# Substitutions in a minibinder against a NifU C-terminal domain protein

The target is the NIF system FeS cluster assembly NifU C-terminal domain-containing protein from Eubacteriales.

Target sequence: MLDRIEEVLEDKVRPNLALHGGNIRSLDCKDGVYRFQLTGQCAGCPSAMLTTENLIRSALLESIPELKDVVLVGGVSQELLDQAKAILRGERPCGSE

Starting binder sequence: SEPEEIYKKLKKFAKLMERKMKKMAKYGYSDFKIETVLYLFRLPVRLYEKGERNPEIMKKNYELLQELKAEMLEVVKEKQ

Co-folded model of the target and the binder:
Amino acid sequence: MLDRIEEVLEDKVRPNLALHGGNIRSLDCKDGVYRFQLTGQCAGCPSAMLTTENLIRSALLESIPELKDVVLVGGVSQELLDQAKAILRGERPCGSE
Amino acid sequence: SEPEEIYKKLKKFAKLMERKMKKMAKYGYSDFKIETVLYLFRLPVRLYEKGERNPEIMKKNYELLQELKAEMLEVVKEKQ
Repeated sequence: MLDRIEEVLEDKVRPNLALHGGNIRSLDCKDGVYRFQLTGQCAGCPSAMLTTENLIRSALLESIPELKDVVLVGGVSQELLDQAKAILRGERPCGSE
Repeated sequence: SEPEEIYKKLKKFAKLMERKMKKMAKYGYSDFKIETVLYLFRLPVRLYEKGERNPEIMKKNYELLQELKAEMLEVVKEKQ
């Protein structure tokens, strides 16, 4: 399962992520649930989390019918909090300077 | 159990923050910005639903999101 997941990520997800200095670390796939982390510059950006999780979910669930769900592992970090505060203040978040 | 009680608090909190954040549209916030911030407010609920049961992790996430709520309320006060 994980080999098929990595193949789809390499084809459909990682090229776009690399443009923004980000990557994905696969953790496991148990009981049809794929778990991953974002790494690099995307890891502290709430808009990147939202859009990347949606992209990964769509790409994997379309390509691997046996997969039930995907989970971006990680909680609220200080970096995510700071970037969300910037959004609330009308400042340019993550990578938009 | 303790994780279930924290989860109930997290759900109530996420619903409250959804209502407050949707009002930010009247201050010119785009739907994308609103949904991006809501993604964080909902994140601990989603993690519990995906299997997170460590109460210390759940409490820490909640505490950090209280800071985000405080910032949102300050921004609203400044715009009134």

All structures and binding effects here are computed, reflecting a prediction model's judgement of each interface rather than any measurement.

## Candidate 1: Y29L and K50R

Binder loop residue Y29 rests on target L88 and hydrogen-bonds to its backbone. K50, in binder helix 2, touches target V71 and pairs with D69, but lies near the positive R57.

Predicted binding is about the same, so the starting design remains the parent, the best design so far. L29 keeps the L88 contact without the hydrogen bond. R50 adds a salt bridge to target E53, yet still faces R57, so gains and losses may cancel.

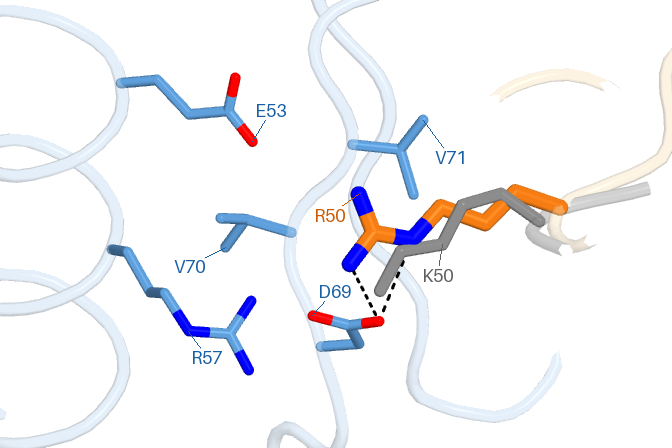
K50R near target E53, R57, D69 and V71, with the old side chain gray, the new one orange and target residues blue. Only one of the repeated predictions is pictured each time, with dashes for its possible hydrogen bonds; only those that persist from model to model count as bonds in the text.

## Candidate 2: L40T and E71W

L40 in helix 2 contacts target P46 and L80. E71 in helix 3 lies against target K85 and L88 and forms a salt bridge with R89.

The candidate is predicted to bind more weakly and is dropped. T40 touches L80 and A84 but loses P46, while W71 trades the salt bridge for packing and a hydrogen bond to the K85 backbone. Either poorer nonpolar filling at 40 or bulk at 71 could be responsible.

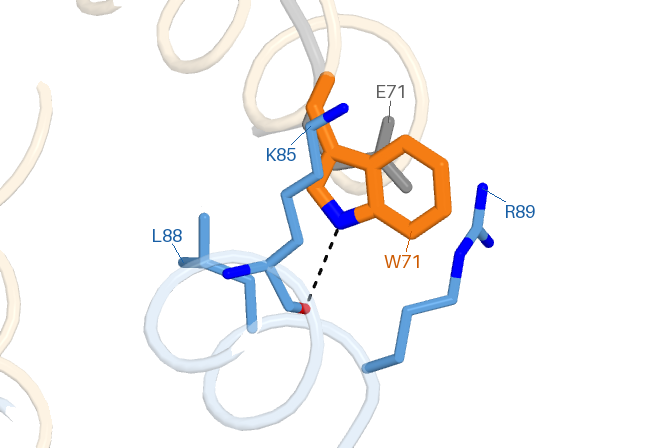
E71W beside target K85, L88 and R89.

## Candidate 3: E71T

This substitution alone replaces the glutamate that pairs with target R89.

Binding is predicted to change little, and the parent stays. T71 touches K85, L88 and R89, although both its own salt bridge and that of binder E78 to R89 are gone. These charge pairs appear dispensable.

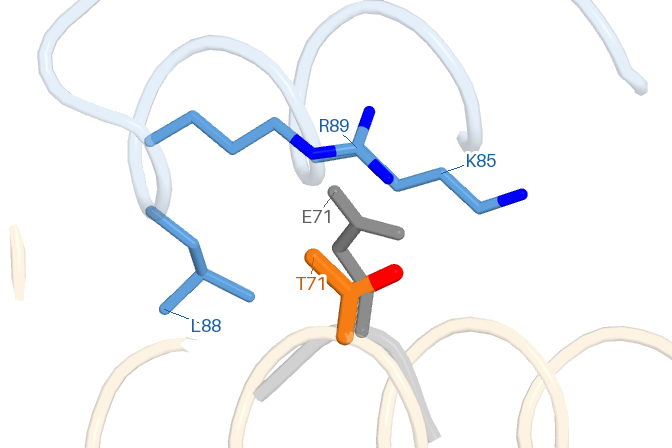
E71T with target K85, L88 and R89.

## Candidate 4: T36A

T36 in helix 2 sits against target P46, S47 and I87.

Weaker binding is predicted, so T36 is retained. Alanine reaches only S47, and binder Y39 loses its hydrogen bond to target E53. Threonine probably fills a space that a lone methyl group cannot.

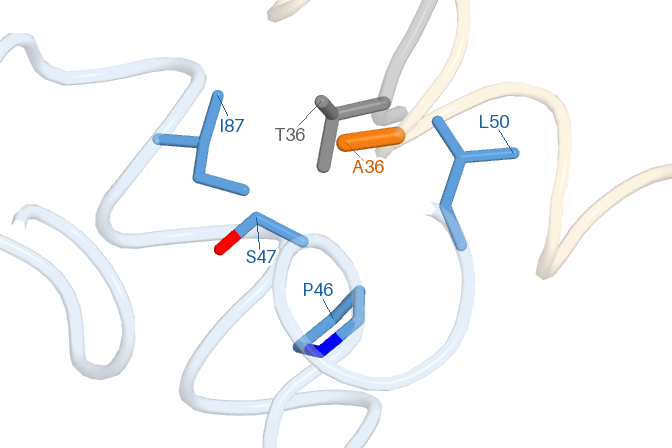
T36A among target P46, S47, L50 and I87.

## Candidate 5: L47Y and M72W

L47 in helix 2 grazes target L72, G74 and G75. M72 in helix 3 contacts target L88.

This pair is predicted to bind more weakly and is set aside. Y47 lies against both glycines and hydrogen-bonds to the G74 backbone, but W72 hardly reaches L88. The lost methionine packing may outweigh the new bond, or the tyrosine may itself fit poorly.

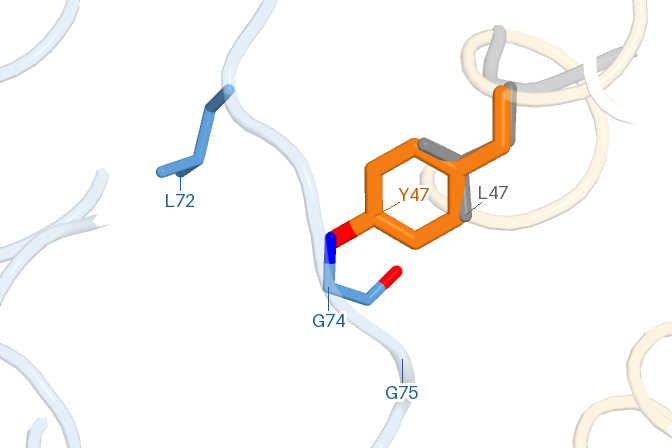
L47Y near target L72, G74 and G75.

## Candidate 6: V37A and L47F

V37 in helix 2 contacts target I87 and L88, while L47 only skims the target's glycine-containing loop.

The prediction is for much weaker binding, and the parent stands. F47 meets G74 and G75, but A37 loses I87 and nearly loses L88. Binder F32, L43 and E71 also shed contacts. A gap in the hydrophobic patch is a plausible cause, though the ring at 47 may contribute.

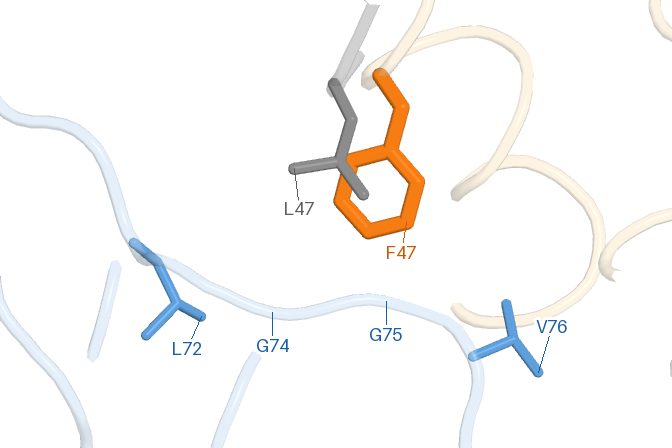
L47F alongside target L72, G74, G75 and V76.

## Candidate 7: Y29F

The substitution removes the hydroxyl from Y29, the residue that touches target L88 and bonds to its backbone.

Predicted binding holds level, leaving the parent in place. F29 still contacts L88. Together with candidate 1, this suggests the hydrogen bond adds little.

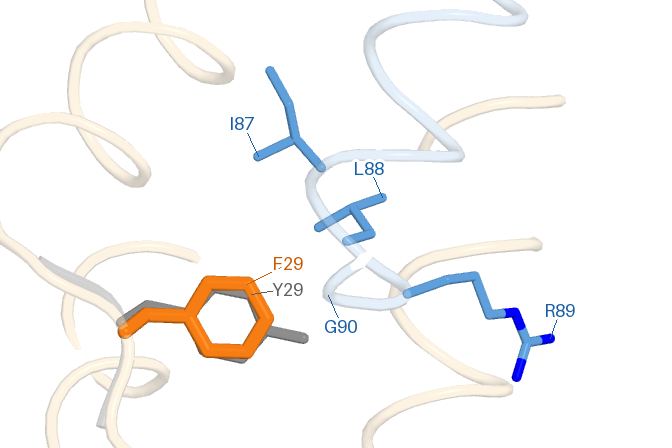
Y29F near target I87, L88, R89 and G90.

## Candidate 8: E52V

E52, in the loop after helix 2, has no lasting contact with the target.

The candidate is predicted to bind more tightly and becomes the parent. V52 only brushes target V71, but binder P44, N61 and L64 gain contacts with target V76, G75 and S77, respectively, while T36 loses I87. Valine's own contact explains little; the binder may settle better against the target loop.

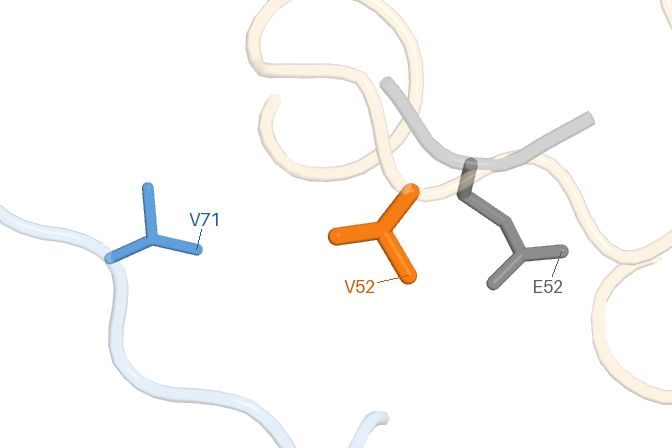
E52V next to target V71.

## Candidate 9: K33M and L68D

K33 in helix 2 touches target I87. L68 in helix 3 nestles among target L81, A84, K85 and L88.

These substitutions are predicted to weaken binding, and neither is kept. M33 preserves the I87 contact. D68 pairs with K85 but loses A84 and L88, and binder E67 loses its salt bridge to K85. Placing a charge in a largely nonpolar site is the likelier cost.

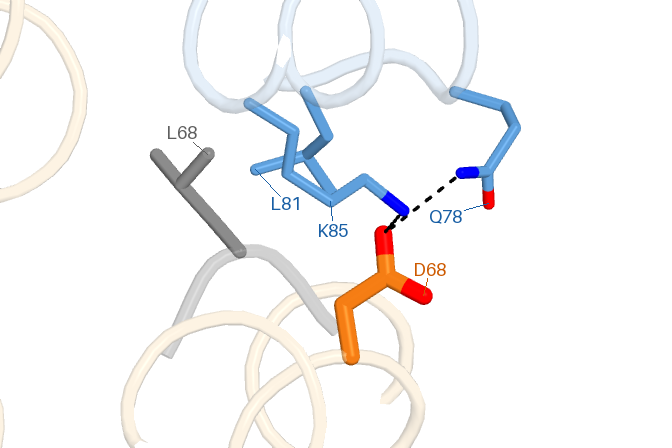
L68D with target Q78, L81 and K85, the old binder overlaid on the new pose.

## Candidate 10: L64I

L64 in helix 3 contacts target V76, S77 and L81.

No clear change in binding is predicted, so the parent keeps leucine. I64 loses S77 but holds V76 and L81, suggesting that either isomer can serve this nonpolar surface.

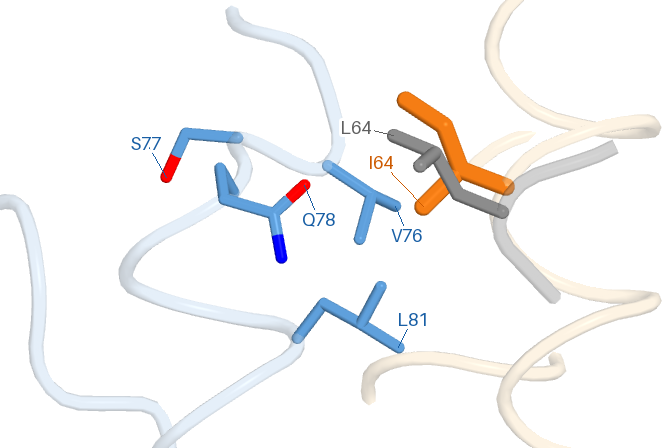
L64I beside target V76, S77, Q78 and L81.

## Candidate 11: F32W and L64F

F32 in helix 2 lies on target S47 and T51, and L64 spans target V76, S77 and L81.

With both enlarged, the binder is predicted to bind more weakly, and the parent is unchanged. W32 loses T51. F64 keeps leucine's partners, though binder P44 loses target V76. The extra bulk may fit poorly at either site.

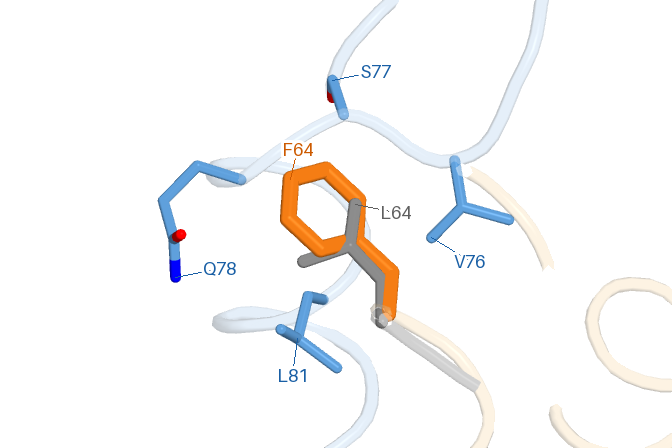
L64F against target V76, S77, Q78 and L81.

## Candidate 12: K50A and I57Q

K50 touches target V71 and pairs with D69, close to the like charge of R57. I57 in helix 3 makes no consistent target contact.

Tighter binding is predicted, and both substitutions enter the parent. A50 keeps V71 while giving up both the attraction and the repulsion, and Q57 lightly touches target G74 and G75. Relief of repulsion may be worth more than the salt bridge, but the glutamine's share cannot be separated.

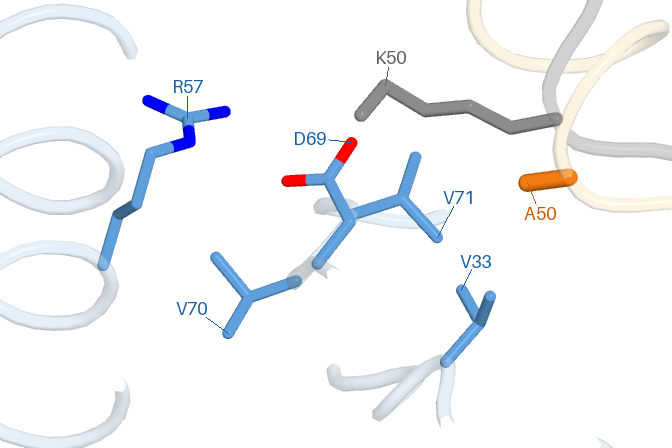
K50A near target R57, D69 and V71.

## Candidate 13: K33L

K33 meets the target at I87.

The candidate is predicted to bind about as well as the parent and is not adopted. L33 also touches I87, so the contact probably relies on lysine's hydrocarbon stem rather than its charge.

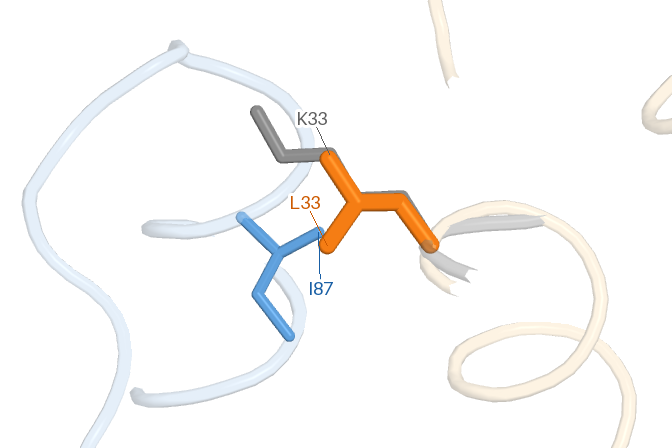
K33L beside target I87.

## Candidate 14: L65Q and E67I

In helix 3, L65 contacts target V76, while E67 touches target L81 and pairs with K85.

Predicted binding weakens, and the pair is discarded. Q65 no longer holds V76, and binder N61 loses its packing there too. I67 keeps L81 but cannot form the salt bridge. Either loss could account for the result.

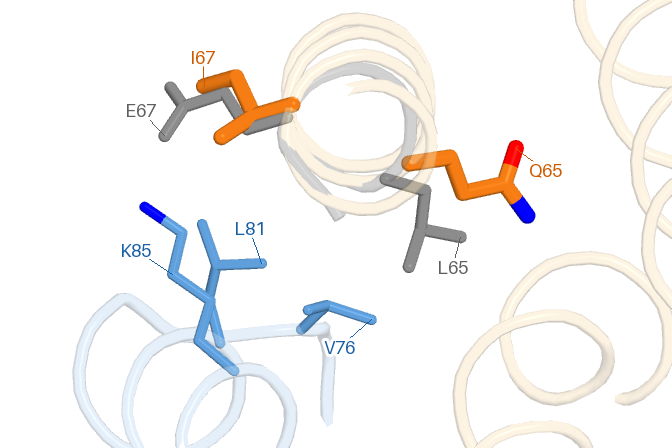
E67I and L65Q with target V76, L81 and K85.

## Candidate 15: T36L and E71W

T36 contacts target P46, S47 and I87, and E71 meets target K85, L88 and R89.

This combination is predicted to bind more weakly, so the parent continues. L36 exchanges S47 for L50, and W71 touches the same residues without a salt bridge. Binder M21 loses target L88 and F32 loses T51, hinting that added bulk shifts the helices. Tryptophan is shared with candidate 2 but is never tested alone.

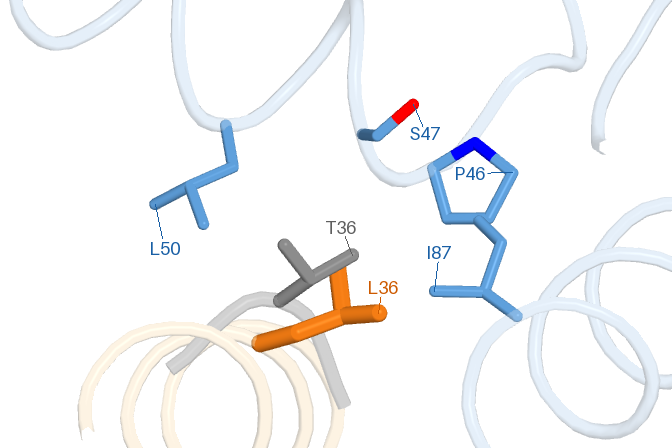
T36L among target P46, S47, L50 and I87.

## Candidate 16: A50I and L64I

In the current parent, A50 touches target V71, and L64 touches target V76 and L81.

Predicted binding stays much the same, and neither substitution is carried forward. I50 additionally reaches target R35, while I64 keeps leucine's partners. Position 50 seems to tolerate a larger uncharged residue without profiting from it.

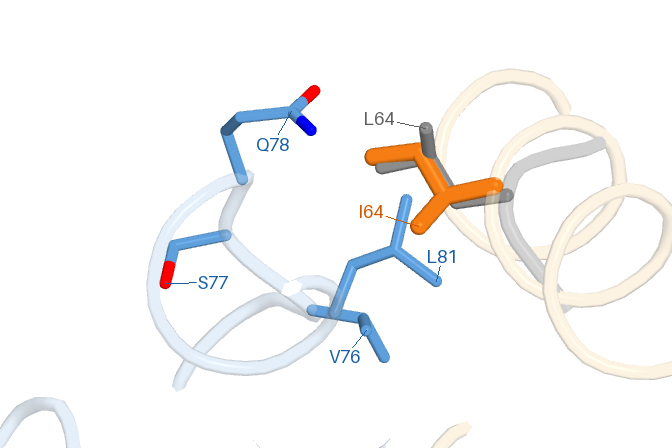
L64I near target V76, S77, Q78 and L81.

## Candidate 17: L47N and L64I

L47 makes only glancing contact with target V71 through G74. L64 rests on target V76 and L81.

The candidate is predicted to bind more tightly, making it the new parent. N47 hydrogen-bonds to the backbone of target L72 and G74, and I64 retains V76 and L81. Since L64I makes little difference in candidates 10 and 16, asparagine is the likelier source of the gain. Its compact amide suits exposed backbone that leucine cannot bond to.

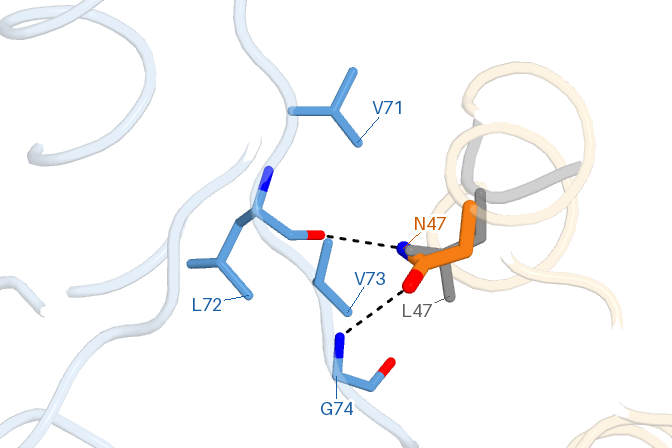
N47 replacing L47 along target V71, L72, V73 and G74.

## Candidate 18: Y29M and Y39R

Y29 contacts target L88 and its backbone. Y39 in helix 2 lies across target M49, L50 and E53, hydrogen-bonding to the glutamate.

Binding is predicted to be weaker, and the parent is retained. M29 still touches L88. R39 pairs with E53 and hydrogen-bonds to target N54, but abandons M49 and L50, while binder R46 loses its salt bridge to E53. As position 29 tolerates other nonpolar residues, losing the ring at 39 is the more probable cause.

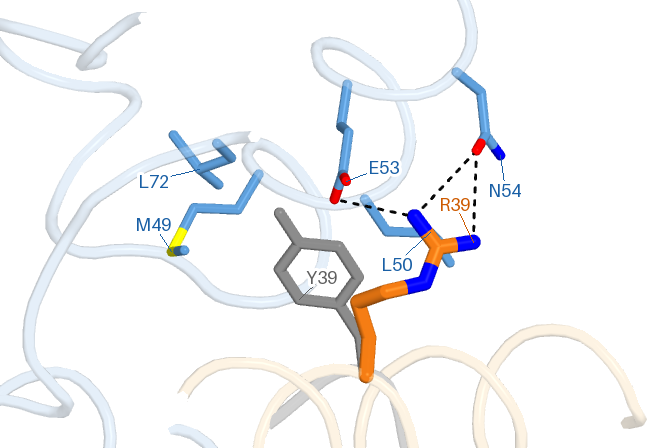
Y39R among target M49, L50, E53, N54 and L72.

## What the target wants from a binder

The best design is candidate 17, carrying L47N, K50A, E52V, I57Q and L64I. It has a confidently modelled interface and is predicted to bind much more tightly than the starting design.

Final binder sequence: SEPEEIYKKLKKFAKLMERKMKKMAKYGYSDFKIETVLYLFRLPVRNYEAGVRNPEQMKKNYEILQELKAEMLEVVKEKQ

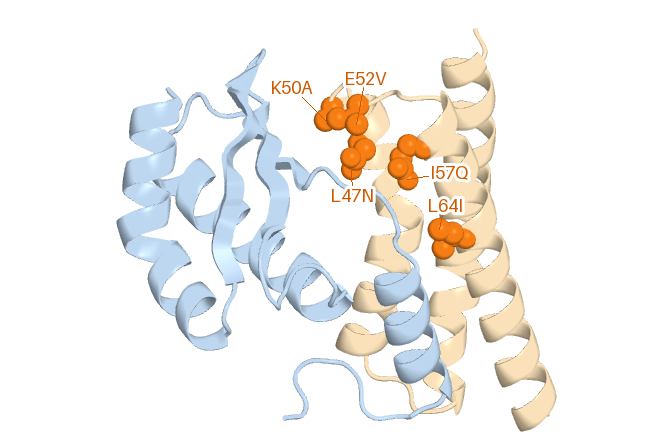
The final complex, with the target pale blue, the binder pale orange and side chains that differ from the start as orange spheres.

The predictions favor a closely fitted, mostly nonpolar face on binder helices 2 and 3. V37 and M72 cover target L88, and leucine or isoleucine at 64 joins L65 and L68 along target V76, L81 and A84. F32, T36, Y39 and L40 cover the target helix bearing P46 to E53. Among these, only T36A and L64I are tested singly, so support for the rest comes from paired substitutions.

Along target V71 to G75, the predictions favor a small hydrogen-bonding side chain at binder position 47, an uncharged residue at 50 and valine over glutamate at 52. Positions 29 and 33 accept nonpolar alternatives, and 71 accepts threonine.

They argue against shrinking residues 36 and 37, trading nonpolar packing for salt bridges at 39 or 68, and placing a positive charge near target R57 at position 50. Every candidate that introduces an aromatic ring or enlarges one is predicted to bind more weakly, although each carries a second substitution.